# Substitutions in an antibody Fv against a bacterial DUF2924 domain-containing protein

A loop arginine stood out in the binding site on this bacterial DUF2924 domain-containing protein: both chains of the starting antibody reached it, engaging its backbone as well as its charged side chain.

Target sequence, possibly a single domain: MKPGTRLVREWKQQVHTVEVDTEGYQYKGTRYDSLSEIARLITGTRWSGPLFFGVKAKQSRQSTETQ

Starting Fv: VH: QVQLVQSGAEVKKPGSSVKVSCKASGGIDKFFFIGWVRQAPGQGLEWVGSVNLIIGNKNYARKFQGRVTITADKSSNIAYMELTSLRFEDTAVYYCARIDLGDESDPDTPQAGILDVWGQGTTVTVSS VL: QSALTQPPSASGSPGQSVTISCTGTYNNTINDNGASWYQQHAGKVPKLMIFETSKRPSGVPDRFSGSKSGNTASLTVSGLQAEDEADYYCSSLDDEDGDTVFGGGTKLTVL

All structures and effects described here came from computational prediction, and none was measured. Numbering runs sequentially along each chain, not by an antibody scheme. Antibody residues are marked heavy-chain or light-chain, and unmarked residues belong to the target. Each mutant was built on the working design, the best one up to that point.

## 1. Heavy-chain D106P

Taken alone, heavy-chain D106P was predicted to bind less tightly than the starting design. The CDR-H3 aspartate had hydrogen-bonded to S36, whereas proline only rested against it, and contacts elsewhere with I42 and R46 disappeared. The missing bond or a stiffer backbone may have been responsible. The aspartate was retained.

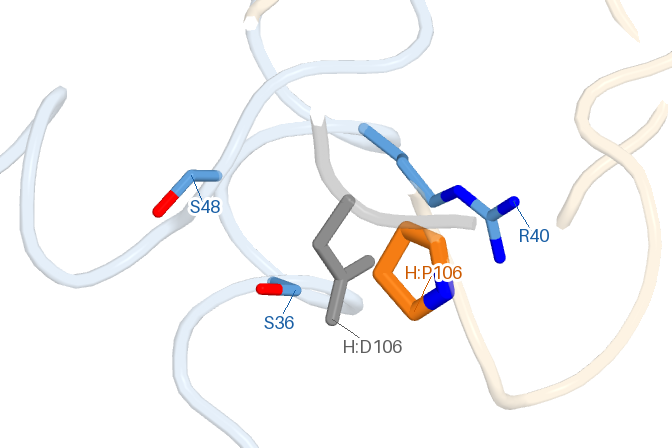
Heavy-chain D106P, with the old side chain gray, the new one orange, and target S36, R40 and S48 blue. Dashes in these pictures mark polar contacts in a single prediction; some don't hold up in repeat predictions, and the text doesn't count them.

## 2. Light-chain G98Y

For light-chain G98Y, the predicted consequence was better binding. The CDR-L3 glycine had only grazed W11 and K12, while tyrosine packed against both W11 and W47. The backbone of heavy-chain D108 also gained a hydrogen bond to W47. The aromatic ring probably covered tryptophan surface that glycine could not reach. This mutant became the working design.

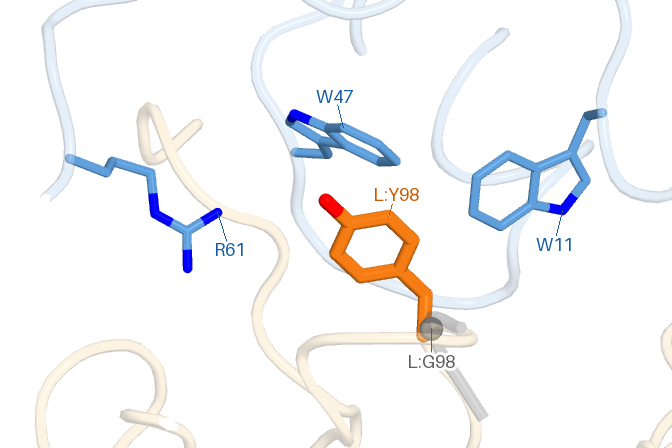
Light-chain G98Y beside target W11, W47 and R61.

## 3. Heavy-chain T109V

Heavy-chain T109V made essentially no difference to predicted binding. The CDR-H3 threonine had brushed R46 and W47, and the similarly sized valine brushed R46 and R61, suggesting that the hydroxyl contributed little. Valine was not adopted.

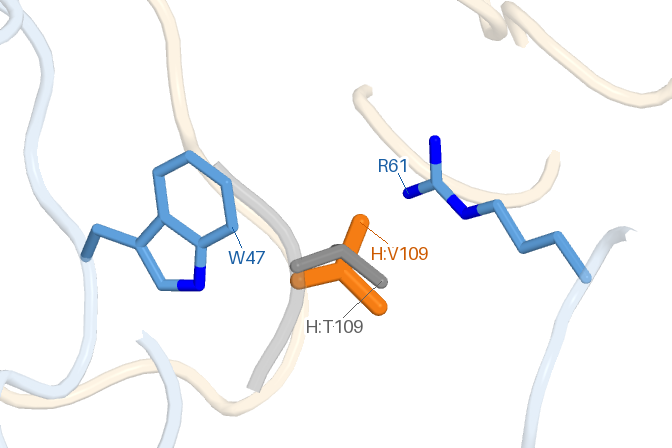
Heavy-chain T109V near target W47 and R61.

## 4. Heavy-chain N52L and S105D

Introducing heavy-chain N52L and S105D improved modelled binding. In CDR-H2, leucine settled against L41, which asparagine had scarcely reached. In CDR-H3, aspartate replaced serine's hydrogen bond to R46 with packing and a salt bridge. Meanwhile, heavy-chain N57 stopped packing against L41, and heavy-chain D108 lost its bond to W47.

Both the hydrophobic match and the charge pairing were plausible gains, but their contributions could not be separated. Both substitutions entered the working design.

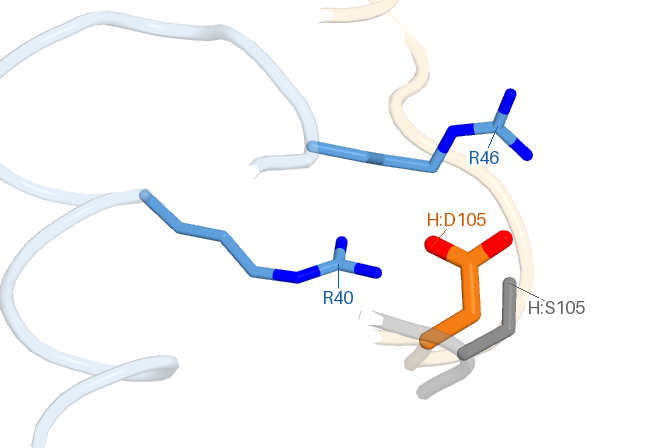
Heavy-chain S105D with target R40 and R46.

## 5. Heavy-chain P107T and G113L

The heavy-chain P107T and G113L substitutions, both in CDR-H3, left predicted affinity about level. Threonine exchanged proline's packing against R46 and W47 for hydrogen bonds to the R46 backbone, keeping the backbone bond to S48. Leucine only skimmed T43, G44 and T45. New contacts may have offset the losses, which included the salt bridge from heavy-chain D105. Neither substitution was kept.

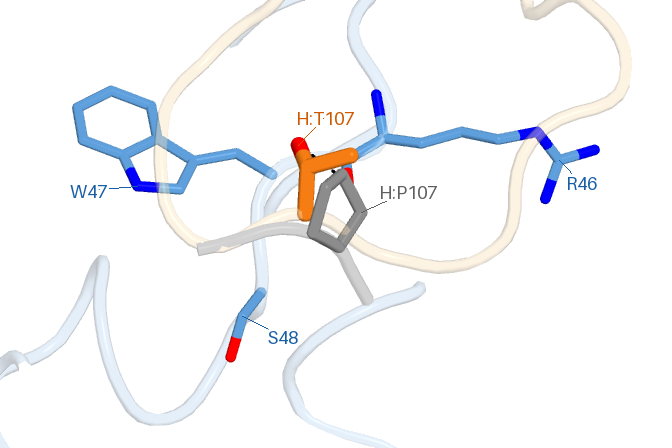
Heavy-chain P107T with target R46, W47 and S48.

## 6. Heavy-chain T109H

On its own, heavy-chain T109H was expected to bind about as tightly as the working design. Histidine, like threonine, made only glancing contact with R46 and W47. Together with the valine result, this suggested a tolerant, peripheral position. Threonine stayed.

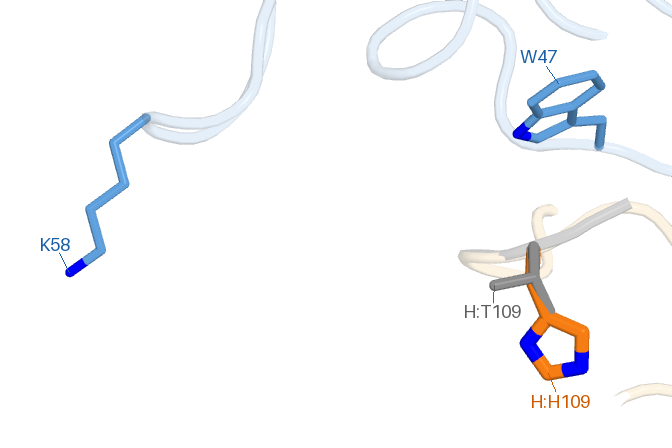
Heavy-chain T109H near target W47 and K58.

## 7. Heavy-chain F31H and D105S

With heavy-chain F31H and D105S, computed binding worsened. The CDR-H1 phenylalanine had lain across the helical residues E37, R40 and L41. Histidine added a hydrogen bond to E37 but no longer covered R40. The return to serine traded packing and a salt bridge with R46 for a backbone bond to R40, and contacts elsewhere with W11, T45 and L51 were lost. Either substitution could have caused the decline, and both were discarded.

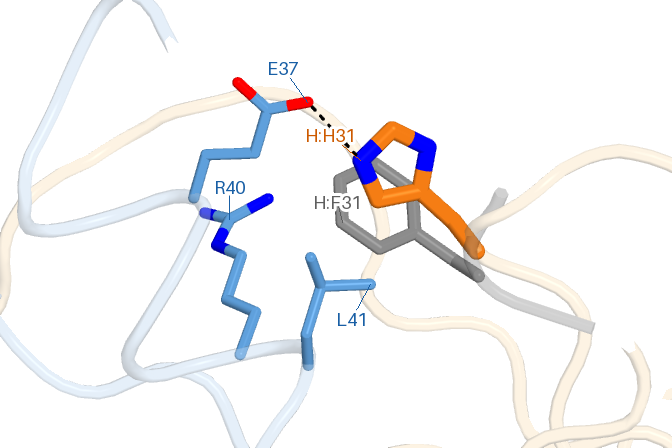
Heavy-chain F31H with target E37, R40 and L41.

## 8. Heavy-chain G102L

Heavy-chain G102L had little effect on predicted binding. The CDR-H3 glycine had hardly reached R40, and leucine found no stable partner. Neighbouring heavy-chain D103 gained packing and a salt bridge with R46, without evident benefit. Glycine was retained.

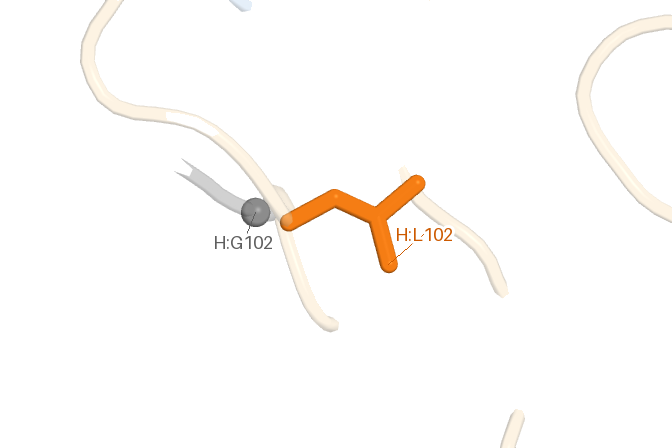
Heavy-chain G102L, with no target residue close enough to be drawn.

## 9. Heavy-chain L101Q and light-chain A35V

Introducing heavy-chain L101Q and light-chain A35V brought a decline in predicted binding. Glutamine preserved the CDR-H3 leucine's packing against R40, G44 and T45 and added hydrogen bonds to R40 and R46, but other loop residues lost contacts with R40, T45 and R46. The CDR-L1 position had no lasting target contact before or after. Burying a polar amide may have been costly, although an indirect effect of valine remained possible. The pair was dropped.

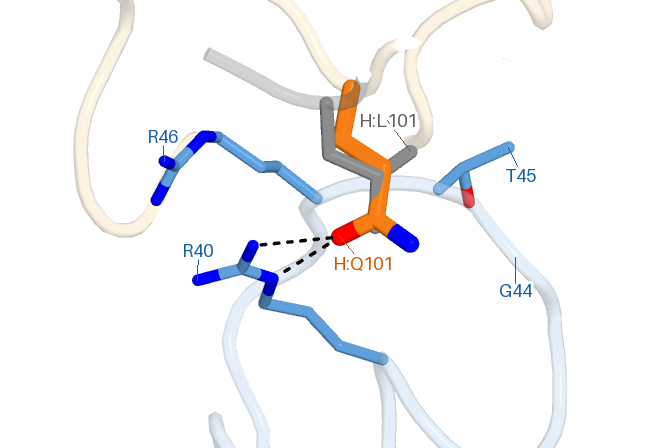
Heavy-chain L101Q among target R40, G44, T45 and R46.

## 10. Heavy-chain L101W

The heavy-chain L101W substitution compromised predicted affinity. Tryptophan kept leucine's partners, reached R46 and hydrogen-bonded to the G44 backbone, while heavy-chain D103 lost its backbone bond to R40. These contacts did not readily explain the decline, though the bulky ring may have strained the loop. Leucine stayed.

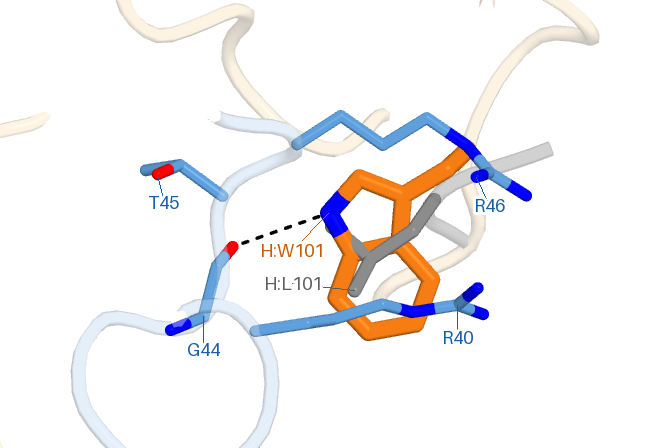
Heavy-chain L101W among target R40, G44, T45 and R46.

## 11. Heavy-chain I55L and P107T

Taken together, heavy-chain I55L and P107T were expected to match the working design in binding. The CDR-H2 side chain moved from L41 to Y27, and threonine again swapped proline's packing for a bond to the R46 backbone. The heavy-chain D105 salt bridge once more vanished without a net penalty, suggesting that other contacts could replace it. Neither substitution was carried forward.

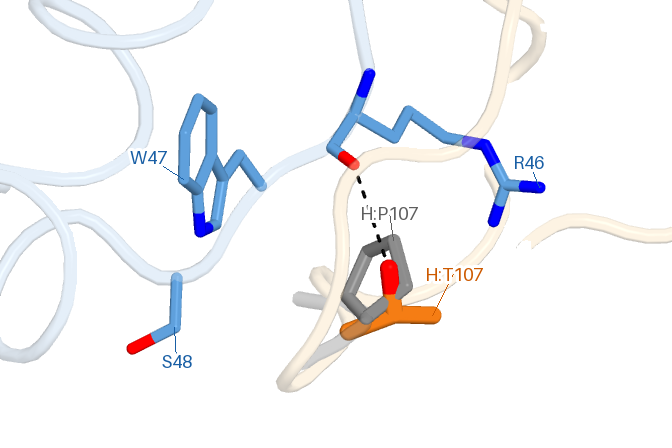
Heavy-chain P107T beside target R46, W47 and S48.

## 12. Heavy-chain I55V and light-chain Y98F

For heavy-chain I55V with light-chain Y98F, the computed result was weaker binding. The shorter valine lost isoleucine's hold on L41 and merely grazed K28 and Y32. Phenylalanine still lay against W11 and W47. This pointed toward lost L41 packing as the cause, but a role for the tyrosine hydroxyl could not be excluded. Both were set aside.

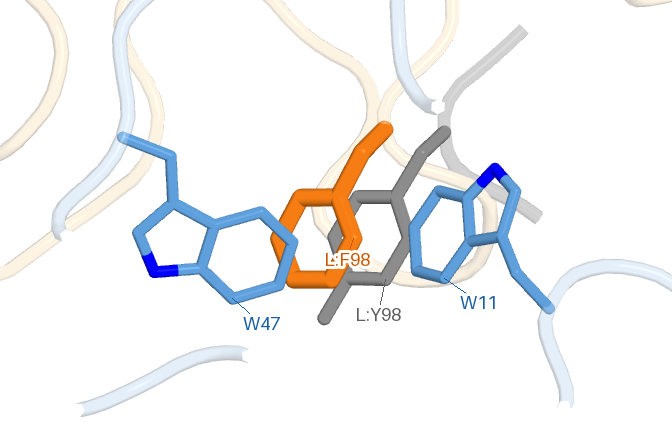
Light-chain Y98F with target W11 and W47.

## 13. Heavy-chain G102Q

Heavy-chain G102Q made no appreciable difference to modelled binding. Like leucine before it, glutamine gave up glycine's faint contact with R40 and found no steady replacement, while heavy-chain D103 paired with R46. The working design was unchanged.

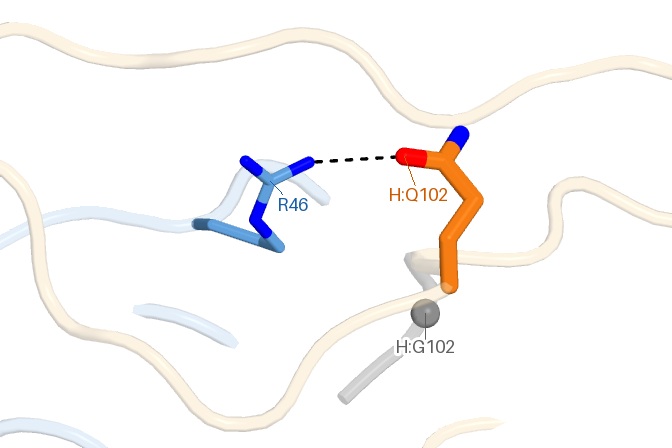
Heavy-chain G102Q near target R46.

## 14. Heavy-chain E104Q

Introducing heavy-chain E104Q produced no real shift in predicted binding. The CDR-H3 glutamate had packed against R40 without a salt bridge, and glutamine touched it only lightly. Neither the charge nor that packing appeared essential. Glutamate remained.

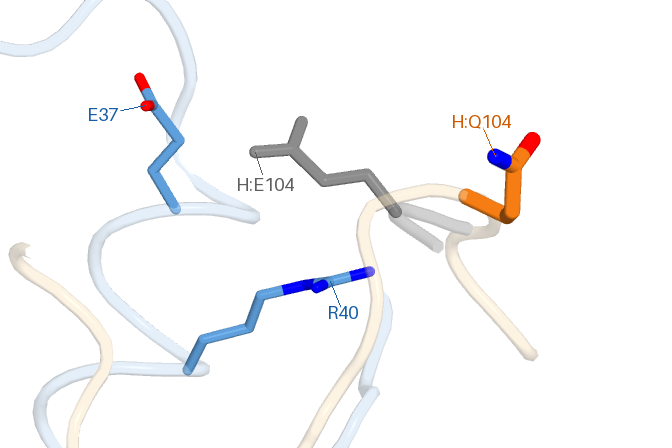
Heavy-chain E104Q near target E37 and R40.

## 15. Heavy-chain F31Q and N59G

The heavy-chain F31Q and N59G substitutions sharply reduced predicted affinity. Glutamine only brushed E37 and L41, where phenylalanine had covered both along with R40. In CDR-H2, glycine lost asparagine's hydrogen bond to W11 and its packing against K12. The antibody shifted on the target, gaining some packing around L41, I42 and T43 but losing salt bridges to E37 and R46.

Removing two separate supports probably unsettled the interface, though the share of each was unknown. The mutant was rejected.

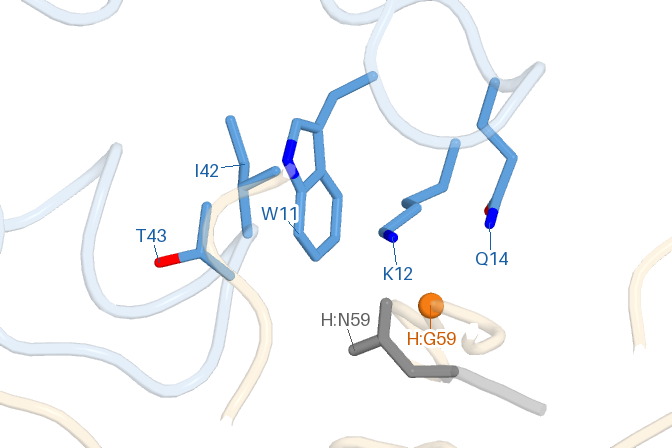
Heavy-chain N59G with target W11, K12, Q14, I42 and T43.

## 16. Heavy-chain Q111K

By itself, heavy-chain Q111K was predicted to bind about as tightly as the working design. Lysine kept the CDR-H3 glutamine's packing against R46 and their backbone-to-backbone hydrogen bond, neither of which seemed to require the side-chain amide. It was not adopted.

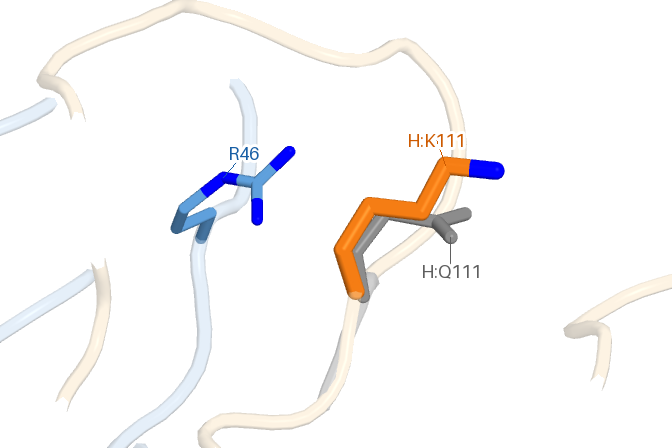
Heavy-chain Q111K beside target R46.

## The final design and the target's preferences

The best design was mutant 4, carrying light-chain G98Y with heavy-chain N52L and S105D. It was predicted to bind far better than the start, with moderate confidence in the modelled interface.

Final Fv: VH: QVQLVQSGAEVKKPGSSVKVSCKASGGIDKFFFIGWVRQAPGQGLEWVGSVLLIIGNKNYARKFQGRVTITADKSSNIAYMELTSLRFEDTAVYYCARIDLGDEDDPDTPQAGILDVWGQGTTVTVSS VL: QSALTQPPSASGSPGQSVTISCTGTYNNTINDNGASWYQQHAGKVPKLMIFETSKRPSGVPDRFSGSKSGNTASLTVSGLQAEDEADYYCSSLDDEDYDTVFGGGTKLTVL

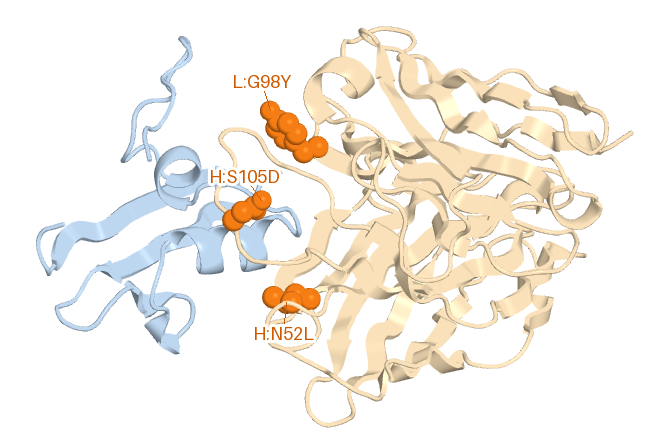
The final complex, with the target pale blue, the antibody pale orange, and side chains differing from the start as orange spheres.

The predictions favored hydrophobic cover for the helix around L41, supplied by aromatic heavy-chain F31 and F33 and aliphatic heavy-chain L52 and I55. They also favored a medium-sized nonpolar residue, heavy-chain L101, against R40, G44 and T45. The one gain traced to a single substitution came from an aromatic residue, light-chain Y98, against W11 and W47.

Around this packing, the favored design placed acidic heavy-chain D105 and light-chain E52 at R46, light-chain D99 at K12, and basic heavy-chain K30 at E37. Short polar side chains supplied hydrogen bonds, notably heavy-chain N59 to W11 and heavy-chain D106 to S36. Heavy-chain positions 102, 104, 109 and 111 tolerated the replacements tried.

The predictions argued against proline at heavy-chain 106 and tryptophan at heavy-chain 101. Less conclusively, since the substitutions came in pairs, they disfavored polar residues at heavy-chain 31 and 101 and smaller ones at heavy-chain 55 and 59. Simply adding contacts to R46 did not reliably improve predicted binding.